Designing a minibinder against a DUF3782 protein

The surface that this binder covers on its target, a bacterial DUF3782 domain-containing protein, is mostly helical. Tryptophans and aliphatic side chains lie among charged ones, with loops and strands toward one end. The binder has 68 residues and makes its contacts mainly through two helices.

Target sequence: MRAIQKISTKNLTSSAERDRQAFHEEMKKFEERAERDRQGFREEIKQYEERAEKDRKSLHEEMKAFKDEMRVYREESEKDRKSLHEEMKAFKDEMGKYKKEQDEEWKKWRKEWSNIAKKMGTIVEDLIAPVLRPTLKKYFNCEVSLEGQRMFRRKKGEDYEVDAIAACDDKVFMIEARSTPRDTDVREIKEKSERFFEFFPEFKGKKLIIIFGSITFPENVLRYASNMGIYAMGWREWEYMDILNFDDVKSI

Starting binder: SDRRERIDRLIEELSEIAEEMKDLLKRMEARDDDGFGPHAEEPREMKETIRSTIPALEAAIARYARER

Here is the predicted structure of the unmutated complex.
């Protein structure tokens, strides 16, 4: 009788213990799932932080590369500006040398031309000299009693030179010869004549007559000389020196 | 005689001057391209003066030679 009851009581106690163990196993499984979920979430955060750190490092390296590239660009740009500046300076220096050489050559040519013009002027004087007296008698009824070539006078540091002077009782002639007659020569001769009696006062009281001598005269120079009261002495018909504009010279 | 001798001397002197003008002009014209700086007008005017003078001078020489 004791063994049967013992077996029956043990079976009821066994059922209650099985229910307690089943509950504890369910709670243990629940806690294990919760811990696995927390670990999974921590791993997700760790992976996110690792990606963020890689991205920050990658951006830093890109920024550093960009800064280096910009530095190289600035250095090359500075070299280019310096090279251009040096080229411009070299060009300016070469142009300055060229201009200086050009100016020196022109000074030499100007001097050579001046020497040639002086030689020509002397020849024009030699062309006029042998016919001057008969020409002045023919056109001006002047029996020349005084004649001189390269007549000069100096007063108070001023030089005044006339290529030739011829005079008779009532007239004095100022003769100026030029190799290549221009309007500017006519003006210069006229201006020189305005001071004639200042430097040659011995001829005061005589009528001053101005003669401009050359081999050839352009028509405009002849006209201008005539209008300025200046007689032109040059080649007539390529045969002899003569007064070319006698009838055209304005007296008044 | 004396007249002919004076004309011959004149022809010789004018011929020498004509050759000097031609030589100077040749050297001025041999300078290439440069001409257009601030001073280009002065050399141009000088060249033009020389160019116009040479034919007139040569015409005078030819006239004197004919009248010898």
């Amino acid at each position: 009788m004791r063994a049967i009851q013992k077996i029956s009581t043990k079976n009821l106690t066994s059922s209650a213990e099985r229910d307690r163990q089943a509950f504890h196993e369910e709670m243990k499984k629940f806690e294990e799932r919760a811990e696995r979920d927390r670990q999974g979430f921590r791993e997700e955060i760790k992976q996110y932080e690792e990606r963020a750190e890689k991205d920050r490092k990658s951006l830093h390296e890109e920024m550093k590369a960009f800064k280096d590239e910009m530095r190289v660009y600035r250095e090359e740009s500075e070299k280019d500006r310096k090279s251009l500046h040096e080229e411009m300076k070299a060009f300016k220096d070469e142009m300055g040398k060229y201009k200086k050489e050009q100016d020196e050559e022109w000074k030499k040519w100007r001097k050579e031309w001046s020497n040639i013009a002086k030689k020509m002027g002397t020849i024009v004087e030699d062309l006029i000299a042998p016919v001057l007296r008969p020409t002045l008698k023919k056109y001006f009824n002047c029996e020349v009693s005084l004649e001189g070539q390269r007549m000069f006078r100096r007063k108070k540091g001023e030089d005044y030179e006339v290529d030739a002077i011829a005079a008779c009782d009532d007239k004095v002639f100022m003769i100026e010869a030029r190799s290549t007659p221009r309007d500017t020569d006519v003006r210069e001769i006229k201006e020189k004549s305005e001071r004639f009696f200042e430097f040659f006062p011995e001829f005061k009281g005589k009528k001053l007559i101005i003669i401009f001598g050359s081999i050839t005269f352009p028509e405009n120079v002849l006209r201008y000389a005539s209008n300025m009261g200046i007689y032109a002495m040059g080649w007539r018909e390529w045969e002899y020196m003569d007064i070319l504009n006698f009838d055209d010279v304005k007296s008044i | 005689s004396d007249r002919r001798e004076r004309i011959d001397r004149l022809i010789e002197e004018l011929s020498e001057i004509a050759e000097e003008m031609k030589d100077l002009l040749k050297r001025m014209e041999a300078r290439d391209d440069d001409g257009f700086g601030p001073h280009a007008e002065e050399p141009r005017e000088m060249k033009e003066t020389i160019r116009s003078t040479i034919p007139a001078l040569e015409a005078a020489i030819a006239r004197y030679a004919r009248e010898r």

All structures and binding effects here are computed by a model, not measured. Each mutant is built on and compared with the reference, the best design so far. Residues numbered up to 68 belong to the binder, and higher numbers to the target.

1. Q: What does R31I, in the first helix, do to predicted binding?

A: It makes little difference. Arg31 touches target Gln102, Glu105 and Trp109 and forms a salt bridge with Glu105, whereas isoleucine keeps only the tryptophan contact. The bridge seems dispensable, although a new contact between binder Phe36 and Trp109 may compensate. Arg31 stays.

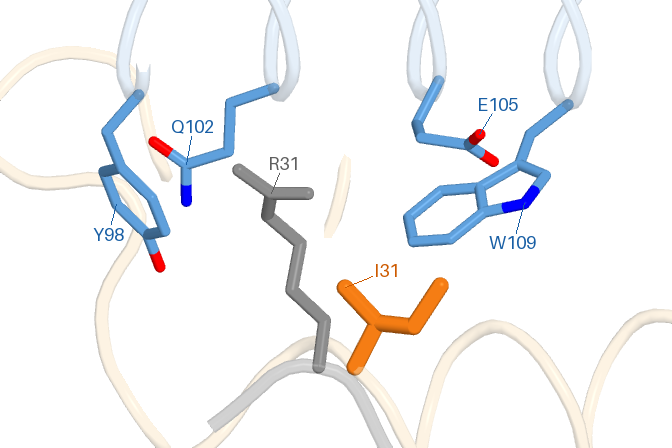
R31I beside target Gln102, Glu105 and Trp109, with the old side chain gray, the new one orange and target residues blue. These views use one predicted model apiece and draw its polar contacts as dashes; the text goes by what most predictions agree on, which may be fewer bonds.

2. Q: How does the binder fare with L14A in the first helix and P43K in the second?

A: This mutant is predicted to bind better. Leu14 rests against target Ile123 and Ile215, while alanine only grazes Ile123. Pro43 touches Trp106; the longer, positive lysine keeps that contact, reaches Trp109, hydrogen-bonds to Gln102 and forms a salt bridge with Glu105. The binder also repositions, and its His39 gains a hydrogen bond to target Asp103. Lysine plausibly suits this mix of aromatic and polar partners, but neither substitution is tested alone, so neither can take the credit. Both enter the reference.

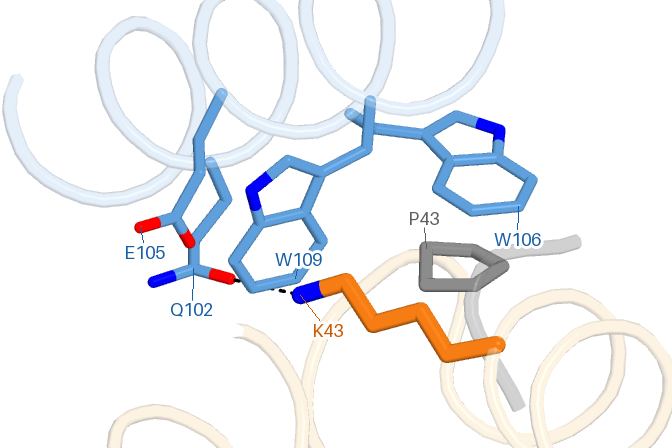
P43K with target Gln102, Glu105, Trp106 and Trp109.

3. Q: Does I50L, which swaps isomers in the second helix, matter?

A: The mutant ranks about level with the reference. Both side chains lie against target Trp113, whose broad ring apparently accepts either branching pattern. Ile50 is retained.

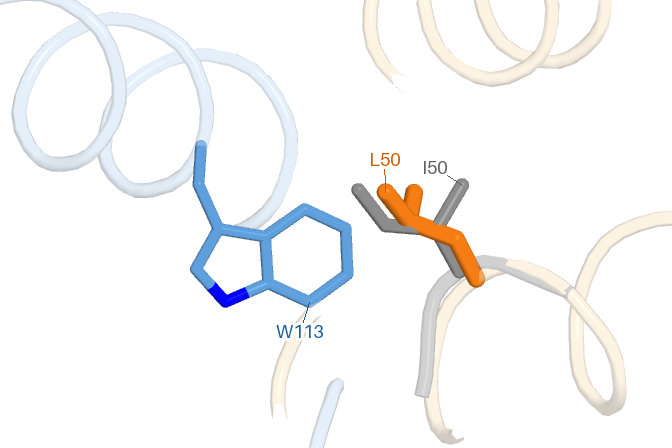
I50L next to target Trp113.

4. Q: What follows from I17Y, which puts an aromatic ring in the first helix?

A: Predicted binding is essentially unchanged. Tyrosine meets the same target residues as isoleucine: Lys119, Met120 and Ile123. There seems to be room for the ring, but it finds no new partner, and the reference stands.

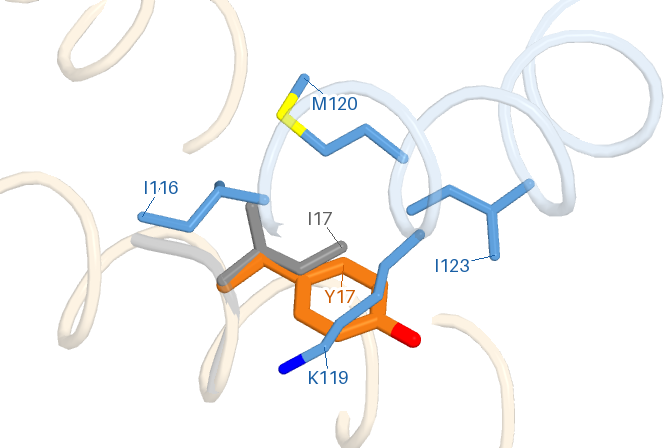
I17Y among target Ile116, Lys119, Met120 and Ile123.

5. Q: And I17L, at the same position?

A: It is expected neither to help nor to hurt. Leucine keeps isoleucine's contacts and adds target Ile116, while binder Glu13 loses touch with Ile123. Together with the tyrosine result, this suggests a nonpolar patch that is undemanding about shape. Ile17 remains.

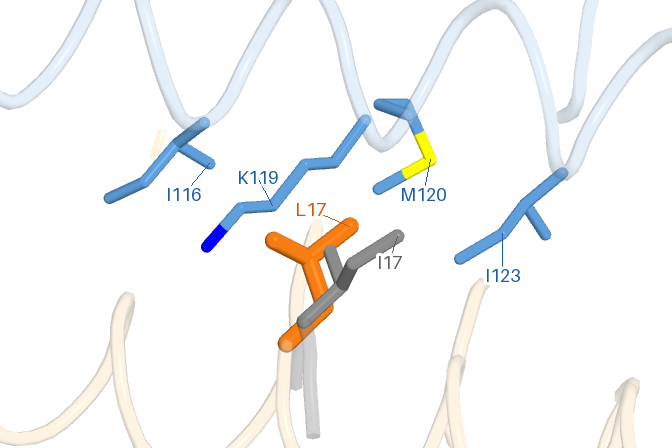
L17 of mutant I17L among target Ile116, Lys119, Met120 and Ile123.

6. Q: What happens when E20F removes a negative charge from the first helix?

A: The ranking hardly moves. Glu20 touches target Ile116 and forms a salt bridge with Lys119. Phenylalanine lies against both, so nonpolar contact with the lysine's carbon chain may stand in for the charge pair. The substitution is not kept.

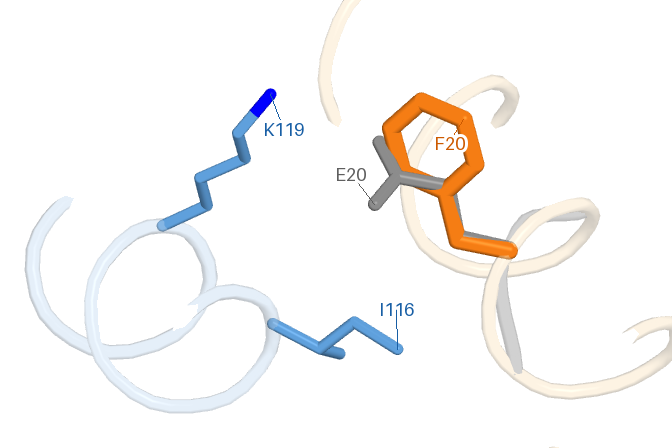
E20F with target Ile116 and Lys119.

7. Q: What is the effect of pairing L57V with A60R in the second helix?

A: The pair is predicted to destabilize the complex. Leu57 touches target Ile215, but the shorter valine merely brushes Met120. Ala60 sits against Leu127 and Trp235; arginine leaves both, contacting Ile215 and hydrogen-bonding to Thr216 and the backbone of Ser179. The binder shifts, and its Ala56 loses contact with Ile215 and Trp238. The new hydrogen bonds may not repay the lost nonpolar contact, though the two substitutions cannot be judged separately. Both are dropped.

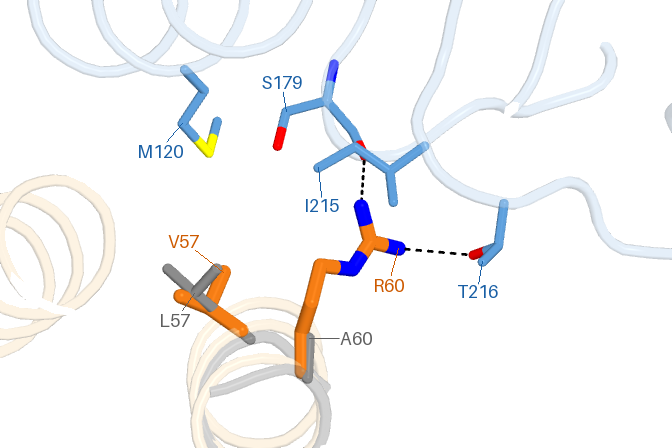
A60R and L57V near target Met120, Ser179, Ile215 and Thr216, with the old binder laid onto the new pose.

8. Q: How does R27E, a charge reversal in the first helix, turn out?

A: The mutant is predicted to bind about as well as the reference. Arg27 forms a salt bridge with target Glu112. Glutamate sits near that like charge, but pairs with Lys108 and both touches and hydrogen-bonds to Trp109. With target charges of both signs in reach, the gains and losses may cancel. Arg27 stays.

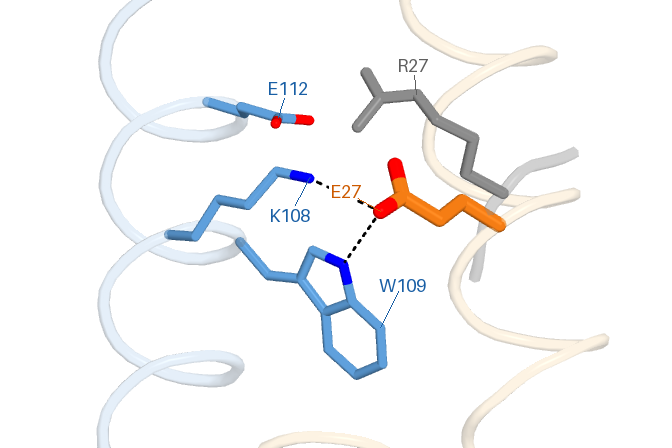
R27E with target Lys108, Trp109 and Glu112.

9. Q: What comes of Y64F, which removes a hydroxyl late in the second helix?

A: Predicted binding stays much the same. Tyr64 touches target Leu127 and Pro130 and hydrogen-bonds to the Leu127 backbone. Phenylalanine retains only the nonpolar contact with Leu127, suggesting that the hydrogen bond adds little in this design. The reference keeps its tyrosine.

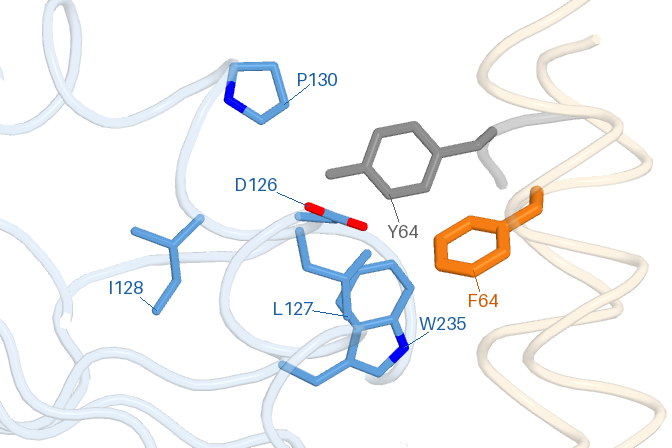
Y64F near target Leu127, Pro130 and Trp235.

10. Q: What about R66Y, close to the binder's C-terminus?

A: It ranks much like the reference. Arg66 forms a salt bridge with target Glu239, while tyrosine finds no lasting partner. A charge pair at a helix end may be too exposed to water to contribute much. Arg66 is left in place.

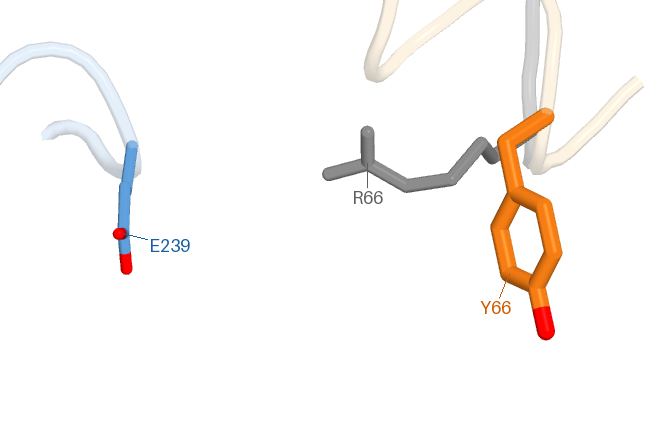
R66Y and target Glu239.

11. Q: How does shortening an acidic side chain with E20D affect the complex?

A: It is predicted neither to stabilize nor to destabilize it. Like glutamate, aspartate touches target Ile116 and pairs with Lys119, whose flexibility probably absorbs the difference in reach. Glu20 is retained.

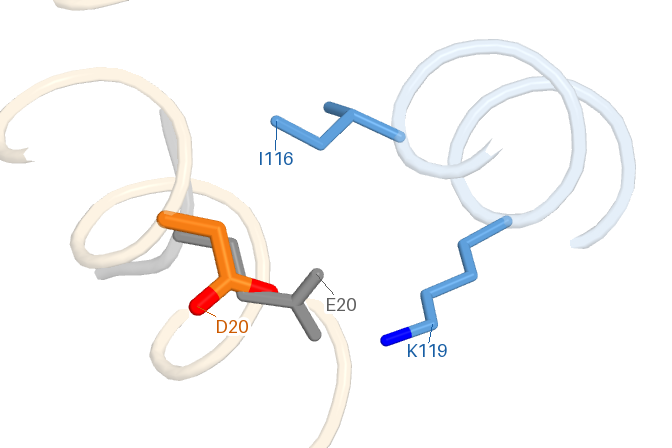
E20D with target Ile116 and Lys119.

12. Q: What do R31Y and the loop substitution P38N do together?

A: They leave the ranking about where it is. Tyr31 gives up arginine's salt bridge with target Glu105, stays against Trp109 and hydrogen-bonds to Gln102. Asn38 trades proline's contacts with Tyr98 and Gln102 for a hydrogen bond to Asp103. These may be even exchanges, or one substitution may mask the other. Neither is carried forward.

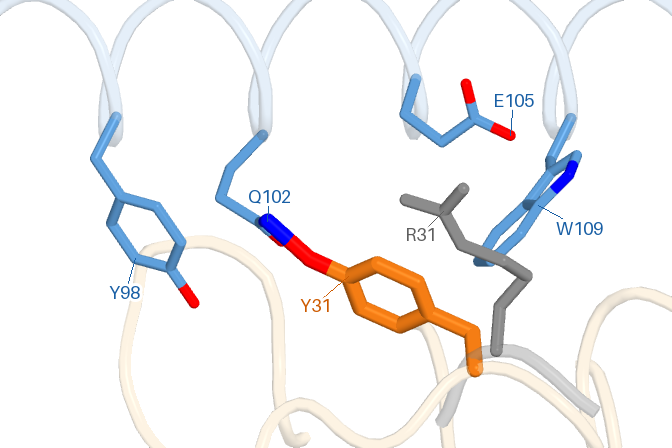
R31Y with target Tyr98, Gln102, Glu105 and Trp109.

13. Q: What does A60I, in the second helix, bring?

A: Predicted binding is stronger. Isoleucine preserves alanine's contacts with target Leu127 and Trp235 and also reaches Ile215, although binder Ala56 and Leu57 lose touch with that residue. A larger nonpolar side chain probably fills this hydrophobic site more fully, without turning to polar partners as arginine does in mutant 7. Ile60 joins the reference.

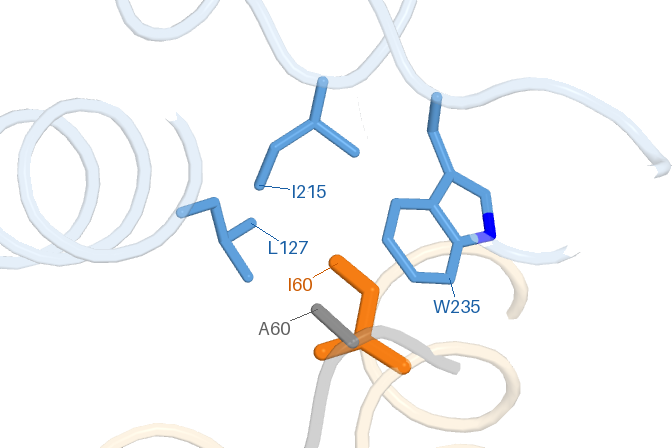
A60I among target Leu127, Ile215 and Trp235.

14. Q: How does the neighboring substitution A59L compare?

A: It is expected to make no real difference. Ala59 has no persistent contact with the target, and leucine reaches Trp238. That added contact brings no evident gain, perhaps because it lies at the rim of the interface. Ala59 stays.

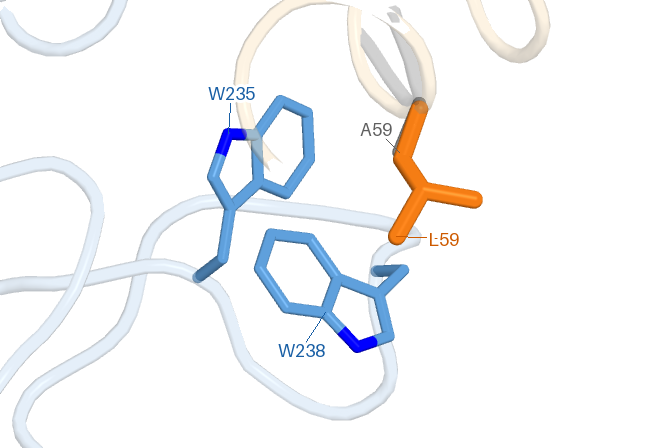
A59L near target Trp235 and Trp238.

15. Q: And A56V, one helical turn earlier?

A: This mutant ranks better. Alanine only skims target Ile215 and Thr216, whereas valine settles against both and against Trp235, probably filling spare room beside Ile60. Farther along, binder Arg63 leaves target Glu239 and, with Tyr64 and Glu67, engages Tyr240, which may also contribute. Val56 enters the reference.

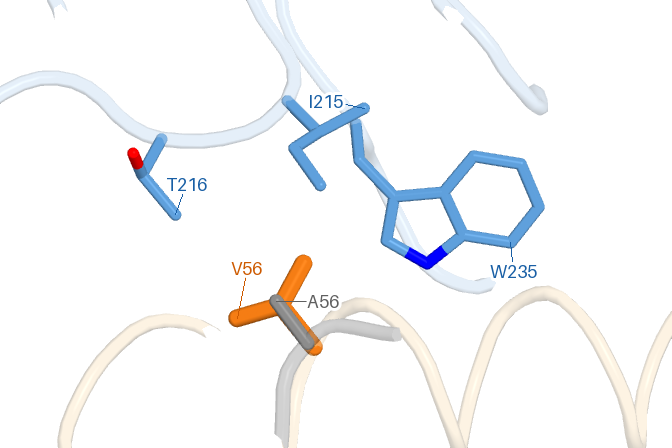
A56V with target Ile215, Thr216 and Trp235.

The best design overall carries L14A, P43K, A56V and A60I. It ranks far better than the start, and its interface is predicted with confidence.

Final binder: SDRRERIDRLIEEASEIAEEMKDLLKRMEARDDDGFGPHAEEKREMKETIRSTIPVLEAIIARYARER

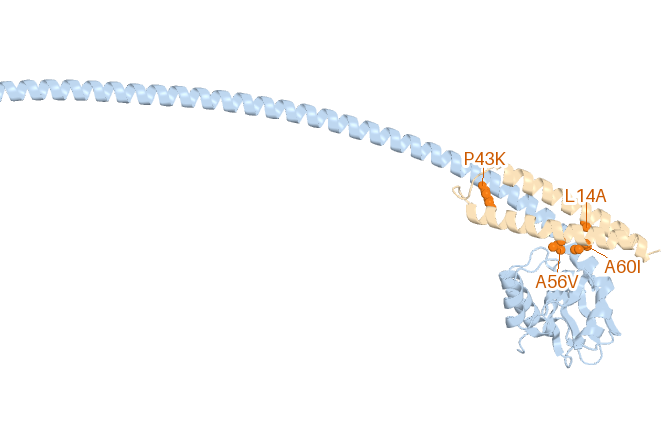
The whole final complex, with the target pale blue, the binder pale orange and side chains that differ from the start as orange spheres.

What does this target want from a binder? The predictions most clearly favor branched nonpolar side chains at binder positions 56 and 60, against the site formed by target Leu127, Ile215, Thr216 and Trp235. They also favor Ala14 and Lys43 as a pair, with the lysine beside target Gln102, Trp106 and Trp109.

Binder Leu10, Met21, Leu24, Met28 and Met46 cover the hydrophobic stripe from target Trp106 to Leu127, though no mutant tests them. Positions 17 and 50 accept each hydrophobic alternative tried, and Tyr or Phe serves at 64. The original salt bridges from positions 20, 27, 31 and 66 each appear replaceable. The predictions argue against combining a shorter side chain at 57 with arginine at 60, and they give no reward for extra bulk at 17 or 59.